Substitutions in a minibinder against a bacterial universal stress protein

Target sequence: MYKDILLAVDLAHENTQSNAVASAVAFAQQFDARLHLITVVPDFGMSIVGGFFPPDYEKKVLEKAKNDLHSFSGKAIPEGLAVQHIVGHGAAYREILRYAEETKCDLIVMASHRPEVSDHLIGPNTMKVVGHANCSVLVVRS

Starting design: VIEVDDDDVSVSSETFKERGKKRIEFSLPDDDGDDDRRIIMYIPPVDDDDLLIIIKAAKKVIKIFKDAHQ

Here is the predicted structure of the unmutated complex.
Amino acid sequence: MYKDILLAVDLAHENTQSNAVASAVAFAQQFDARLHLITVVPDFGMSIVGGFFPPDYEKKVLEKAKNDLHSFSGKAIPEGLAVQHIVGHGAAYREILRYAEETKCDLIVMASHRPEVSDHLIGPNTMKVVGHANCSVLVVRS
Amino acid sequence: VIEVDDDDVSVSSETFKERGKKRIEFSLPDDDGDDDRRIIMYIPPVDDDDLLIIIKAAKKVIKIFKDAHQ
């Protein structure tokens, strides 16, 4: 049924995503699916702020995100599952949709809460993914 | 044989306007309301047999939240 599941994680707010992670893991176990863990680094180079960073800062930020994602995965995902790690760069909803298409995911799993607001608000990236995805989307509110 | 064994799980369904998807909400009706324990699936058109498999899987997943909480 499901064979490739994309799980979007926000490494800045790991504590608010345990239910979404558990949901993705449970679906992957039930369907023998591969997990694709994605985290998206914002594009810092589109504004005046980008001019203050060393020439290779984006490479270093992306390598740190990759290392942090692997560390998170090792703690959160059981060893019996096949896992791919993805670091996107840019707008979160666009990178999630792009990689879901590229990896042929048939399910996207997301948490619904925004980092800086109460848990009663649905994030705009989640709504954009829901509206544009060609596959199933699972939204987990915690 | 597909078994639907989650009588405690509240399920509501509606047609989501985008892409003909179904929006299906799963919640635990006896939760005290301190946690917003629900999941929402947006499912593109699939065969009825596949839909039942997905619903059964989602019902099992939301019960994991109940067990992990207590």
């Amino acid at each position: 049924m499901y064979k490739d599941i994309l799980l979007a994680v926000d490494l800045a707010h790991e504590n608010t995503q345990s239910n979404a992670v558990a949901s993705a893991v449970a679906f992957a176990q039930q369907f023998d699916a591969r997990l694709h863990l994605i985290t998206v680094v914002p594009d810092f180079g589109m504004s005046i702020v980008g001019g203050f960073f060393p020439p290779d800062y984006e490479k270093k930020v992306l390598e740190k995100a990759k290392n942090d994602l692997h560390s998170f995965s090792g703690k959160a995902i059981p060893e019996g599952l096949a896992v791919q790690h993805i670091v996107g760069h840019g707008a979160a909803y666009r990178e999630i949709l792009r990689y879901a298409e590229e990896t042929k995911c048939d399910l996207i799993v997301m948490a619904s809460h925004r980092p800086e607001v109460s848990d009663h608000l649905i994030g705009p990236n989640t709504m954009k993914v829901v509206g544009h995805a060609n596959c199933s989307v699972l939204v987990v509110r915690s | 044989v597909i078994e639907v064994d989650d009588d405690d799980v509240s399920v509501s369904s509606e047609t989501f306007k985008e892409r003909g998807k179904k929006r299906i909400e799963f919640s635990l009706p006896d939760d005290d309301g301190d946690d917003d324990r629900r999941i929402i699936m947006y499912i593109p058109p699939v065969d009825d047999d596949d839909l039942l498999i997905i619903i059964k899987a989602a019902k099992k997943v939301i019960k994991i939240f109940k067990d992990a909480h207590q």

The 70-residue starting design paired its third strand with the target strand running from V137 to R141. Its helix lay across target M1, Y2, S23, F27 and F31, and a loop reached the region from target V130 to C135. All structures and outcomes were computed by prediction, with nothing measured in a laboratory.

1. The mutant with F to Y at loop position 16 and V to A at helix position 61 was predicted to outperform the starting design and became the running best. Y16 retained contact with target V130. A61 kept target F27 but left S23, and binder A58 now reached F27. A smaller side chain may have let the helix settle, although neither substitution was isolated.

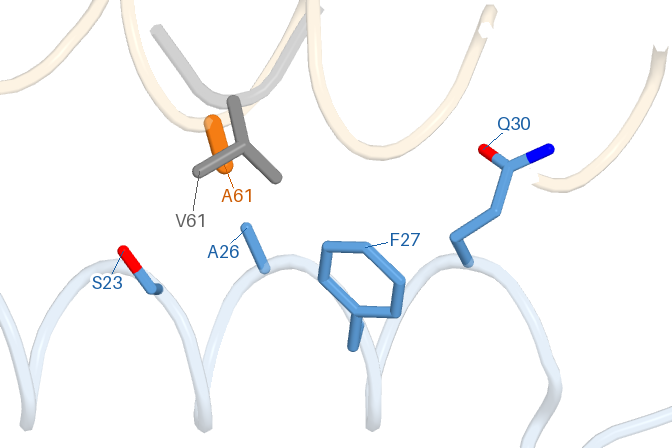
V to A at position 61 near target S23 and F27, with the old side chain gray, the new one orange and target residues blue. In every panel, a dashed line is a polar contact in that particular model; the text counts only contacts that most of the models share.

2. D to S at position 35 with M to L at position 41 was probably neutral for predicted binding. Loop position 35 had no stable target contact either way. On the strand, leucine kept target L138 but lost F27, suggesting that a shorter hydrophobic side chain sufficed.

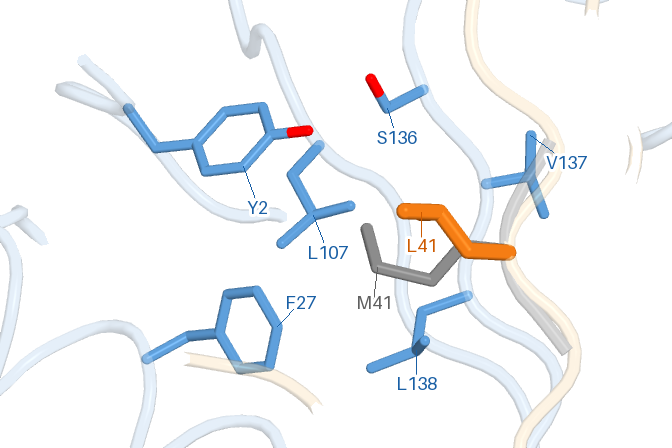
M to L at position 41, with target F27 and L138.

3. Predicted binding went down sharply for A to F at position 58 with A to Q at position 61. F58 extended from target F27 to Y2, F31, L107 and L138, and Q61 added target A26 and Q30. However, the backbone hydrogen bond between binder R38 and target R141 disappeared. The bulkier helix face may have strained the strand pairing.

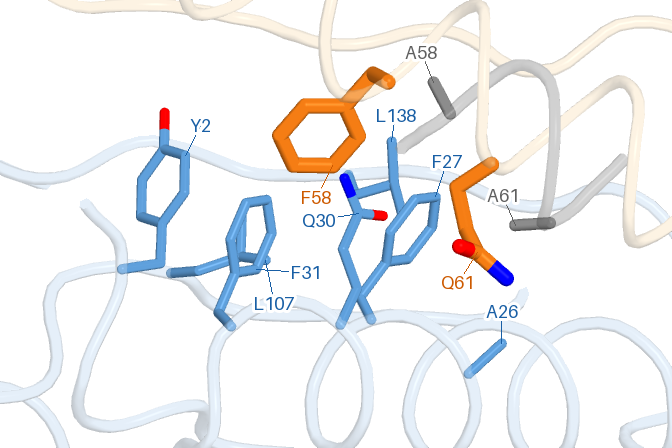
A to F at position 58 and A to Q at position 61, with target Y2, A26, F27 and F31.

4. I to S at position 43 with I to M at position 64 probably impaired binding in the model. On the strand, S43 hydrogen-bonded to target S136, which isoleucine had only grazed, while helix residue M64 stayed against target A22. The new bond apparently did not offset lost packing, including binder Y42 on target V137.

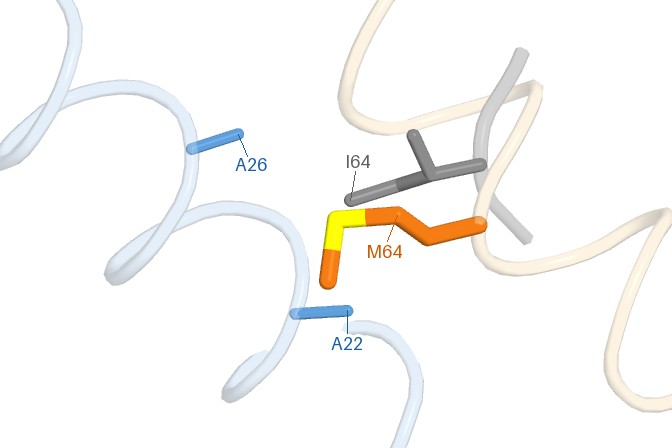
I to M at position 64, with target A22 and A26.

5. With P to M at position 44 and F to L at position 65, the predicted interaction kept the strength of the running best. L65 retained target N19 but lost A22, S23 and V140. Loop residue M44 kept target C135, added N134 and made a backbone hydrogen bond to S136. These gains, with new hydrogen bonds from binder R19, may have compensated.

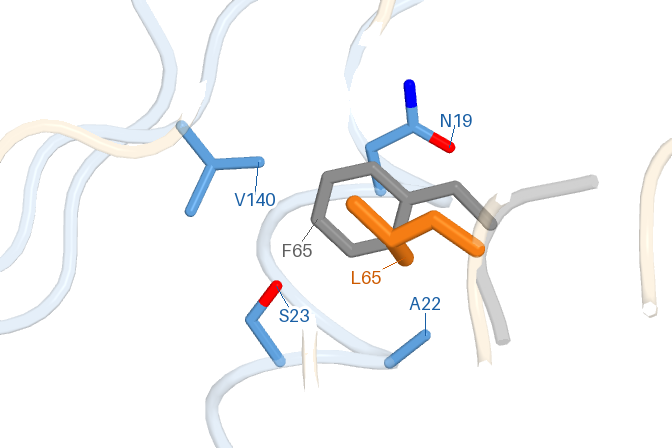
F to L at position 65, with target N19, A22, S23 and V140.

6. With K to A at position 21 and A to P at position 57, predicted binding weakened greatly, and the binder could not be placed reliably. K21 had hydrogen-bonded to the backbone of target A133, which alanine's side chain cannot do. Proline may also have distorted the helix where A57 had met target F27 and F31.

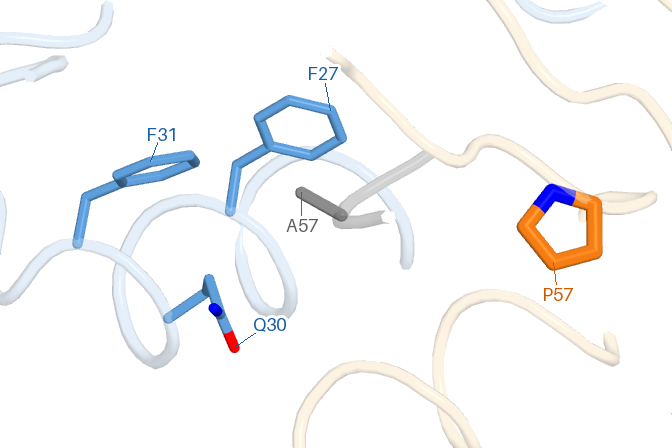
A to P at position 57, overlaid on the earlier pose, with target F27, Q30 and F31.

7. Modelled binding for I to T at position 40 with I to V at position 53 paralleled the running best. T40 preserved the backbone hydrogen bond to target V139, consistent with threonine's suitability for strands. On the helix, V53 rested on target F31 as isoleucine had.

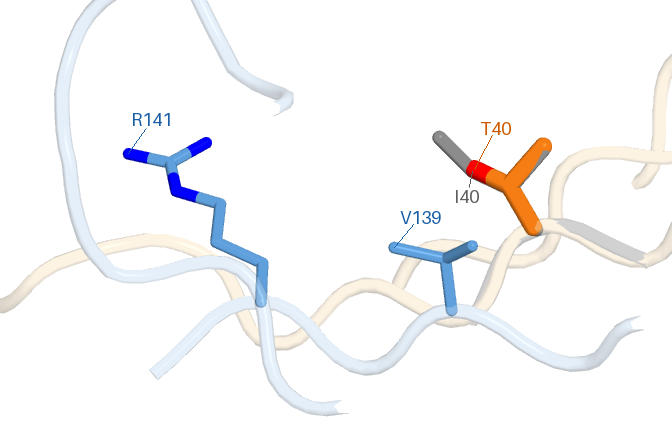
I to T at position 40, with target V139 and R141.

8. I to V at position 40 with K to Y at position 60 was predicted to be a neutral change. Valine also maintained the backbone bond to target V139. Helix residue Y60 exchanged a marginal contact with target Q30 for packing against A26, without evident benefit.

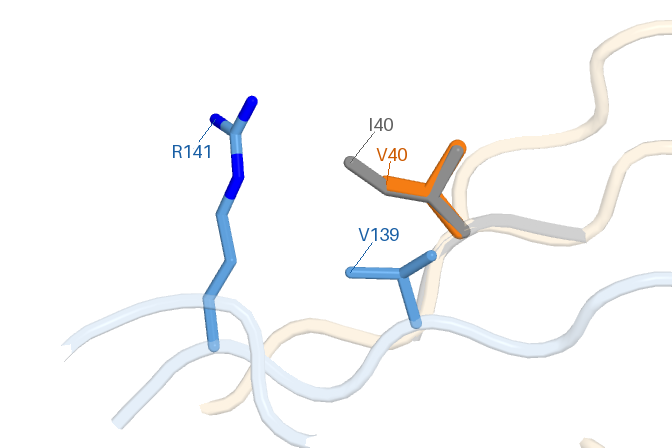
I to V at position 40, with target V139 and R141.

9. Predicted binding stayed level for R to D at position 38 with Y to I at position 42. D38 removed a like-charge pairing with target R141, which gained a salt bridge from binder D34. I42 kept target V130 but lost side-chain contact with V137 and V139. Both strand positions retained their backbone hydrogen bonds, which may have mattered more.

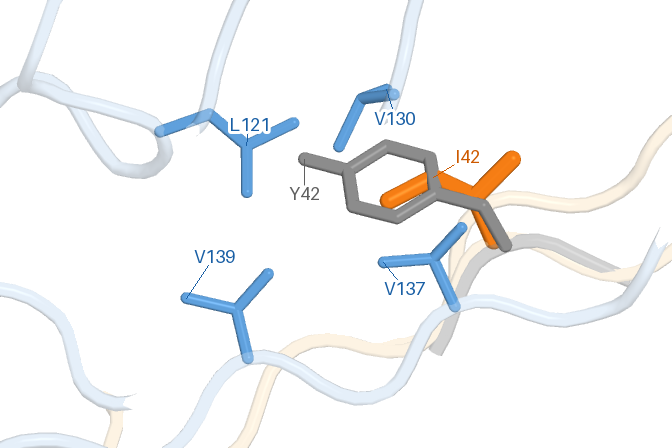
Y to I at position 42, with target V130, V137 and V139.

10. I to T at position 40 with I to A at position 53 probably improved binding in the model, and this mutant became the running best. T40 still bonded to target V139 and A53 still touched F31, while binder A57 gained target Q30. Mutant 7 differed only by having valine at position 53, which pointed to alanine as the source of the gain, perhaps through a closer helix fit.

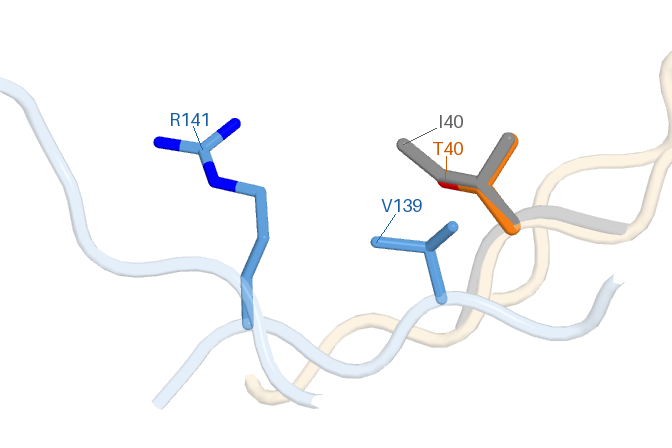
I to T at position 40, beside target V139 and R141.

11. With D to P at position 32 and H to N at position 69, the predicted interaction lost much of its strength against the running best. Neither the loop site nor the helix site had a stable target contact before or after. Binder Y42 lost target V137 and binder F65 lost target S23, but the contacts did not explain so large a decline.

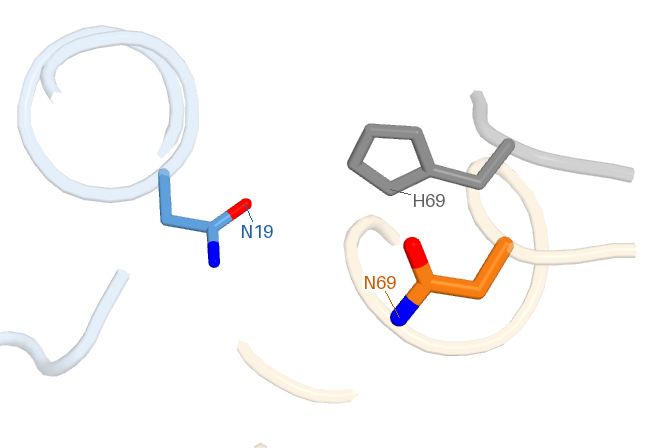
H to N at position 69, with target N19.

12. With D to E at position 50 and A to G at position 58, predicted binding weakened. E50 lay against target M1 as aspartate had, whereas G58 scarcely reached target F27. Glycine removed a packing methyl group and tends to destabilize helices, making it the more plausible cause.

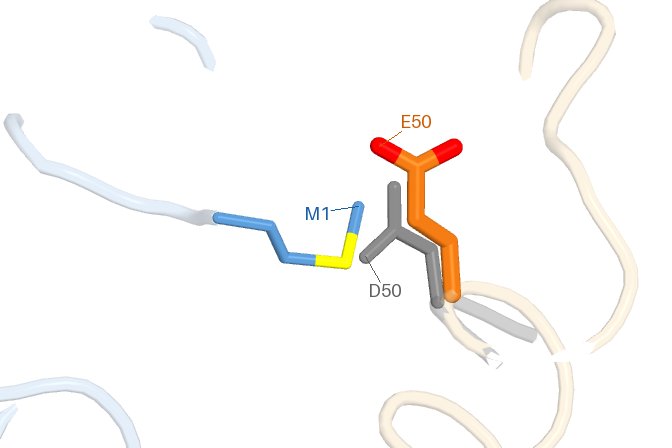
D to E at position 50, with target M1.

13. The mutant with D to S at position 35 and D to K at position 36 was predicted to underperform the running best. Neither site held a stable target contact before or after. S35 had been tolerated in mutant 2, so suspicion fell on the charge reversal at the start of the strand, near positively charged target R141.

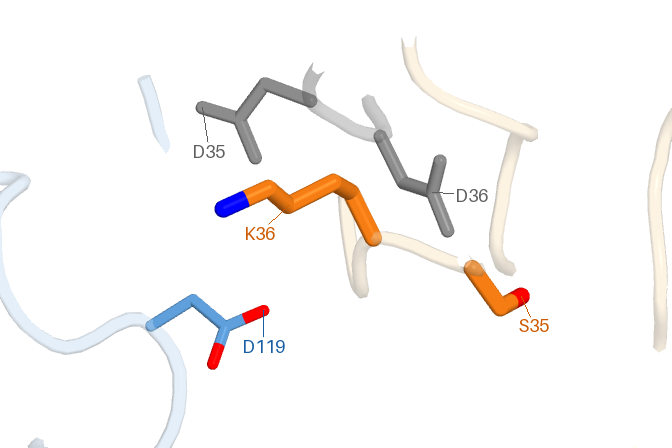
D to S at position 35 and D to K at position 36, with target D119.

14. E to P at position 18 with A to G at position 58 gave what was probably a worse binder in the model. Loop position 18 made no lasting target contact with either residue. G58 again nearly lost target F27, and this second decline supported a role for the alanine methyl group.

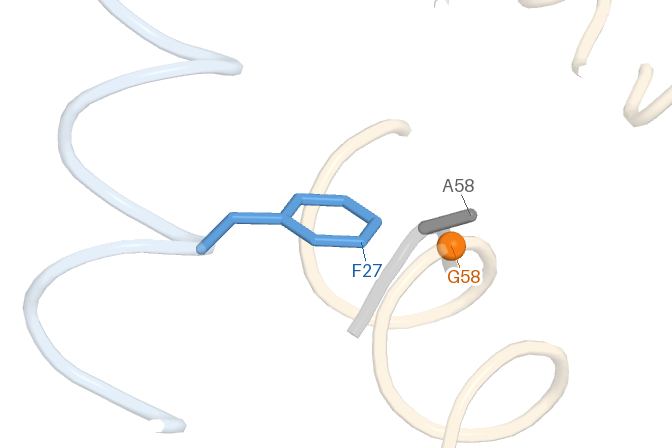
A to G at position 58, with target F27.

15. Predicted binding fell steeply for R to I at position 19 with I to N at position 54. The pose shifted, and loop residue I19 met target V130, which binder Y16 lost; arginine had only brushed target N134. N54 kept target M1 but replaced packing on Y2 with a hydrogen bond, possibly a poor substitute for hydrophobic contact.

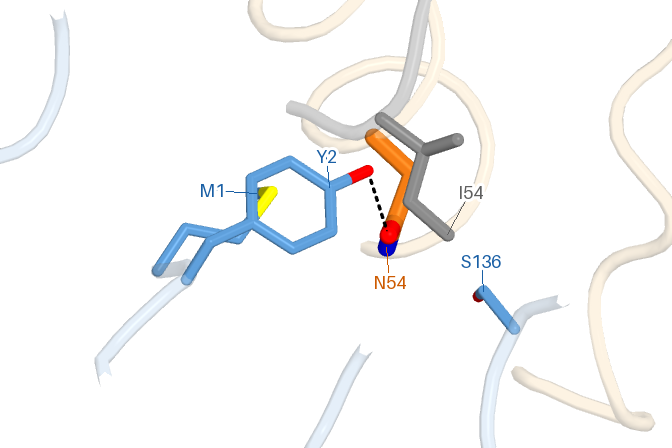
I to N at position 54, with the earlier binder overlaid on the new pose, near target M1, Y2 and S136.

16. M to Q at position 41 with D to E at position 50 was predicted to impair binding severely, and no dependable pose emerged. D50 had touched target M1, and M41 had lain against target F27 and L138. E50 had accompanied a smaller decline in mutant 12, so a polar amide in this hydrophobic patch was the likelier problem.

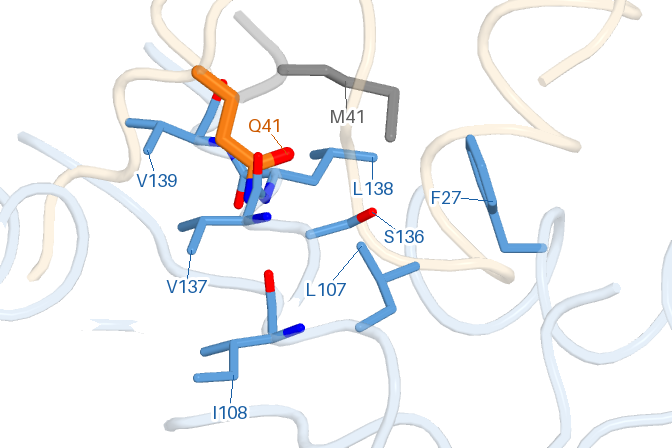
M to Q at position 41, overlaid on the earlier pose, with target F27, L107 and L138.

17. With A to Q at position 61 and F to H at position 65, the modelled interaction was far weaker than that of the running best. Q61 kept target S23 and added A26, but binder A58 lost target F27. H65 only skimmed target N19 and A22, losing S23 and V140. Since L65 had been tolerated, histidine's polarity or crowding by Q61, also present in mutant 3, were plausible causes.

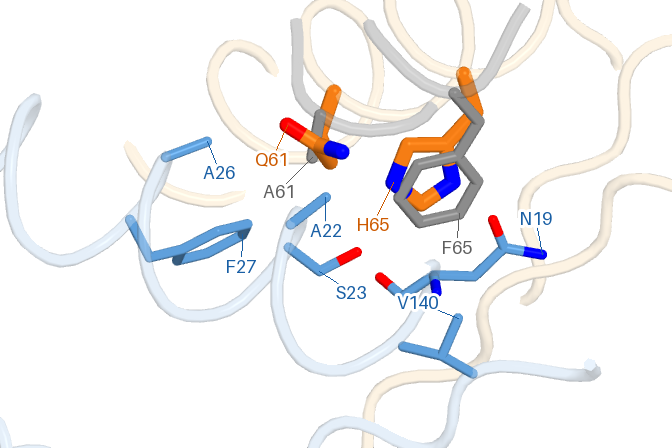
A to Q at position 61 and F to H at position 65, with target N19, A22, S23, A26 and V140.

18. With I to Y at position 39 and A to V at position 58, predicted binding weakened drastically, leaving the binder's placement uncertain. Strand residue I39 had contacted target L138, and helix residue A58 target F27. Either enlargement could have overfilled this closely packed region.

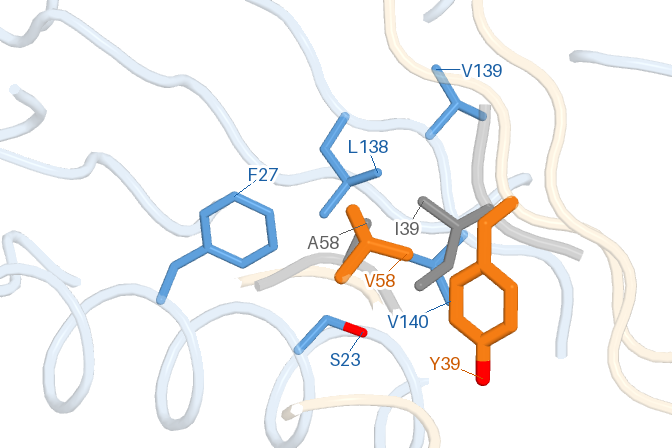
I to Y at position 39 and A to V at position 58, with target F27, L138 and V140.

The best design overall was mutant 10, which carried Y16, T40, A53 and A61 and had a confidently predicted interface.

Final design: VIEVDDDDVSVSSETYKERGKKRIEFSLPDDDGDDDRRITMYIPPVDDDDLLAIIKAAKKAIKIFKDAHQ

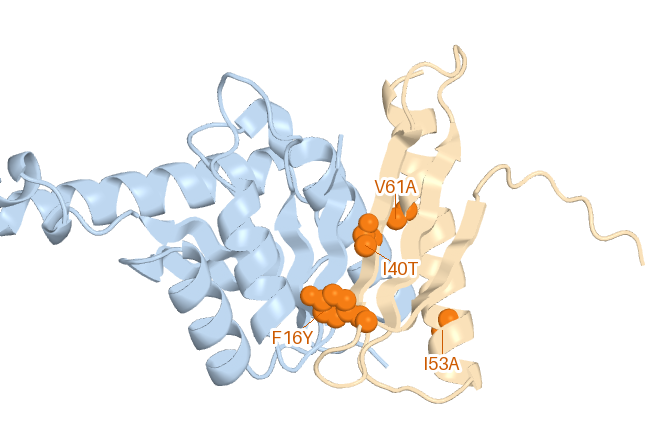
The final complex, with the target pale blue, the binder pale orange and side chains differing from the start as orange spheres.

The predictions favored a binder strand paired with target R141, V139 and V137 through positions 38, 40 and 42, where several side chains were tolerated. They favored aliphatic or methionine side chains facing target L138, namely I39 and either M41 or L41. On the helix, they favored alanines at positions 53, 57, 58 and 61 against target F31, F27 and S23, flanked by hydrophobic I54 on target M1 and Y2 and by F or L at position 65. The binder loop contributed Y16 on target V130 and a hydrogen bond from K21 to target A133.

Because substitutions came in pairs, most individual effects remained inferences. With that caveat, the predictions argued against larger residues at binder positions 39, 58 and 61, polar residues at 41, 54 and 65, proline at 57, glycine at 58 and a positive charge at 36.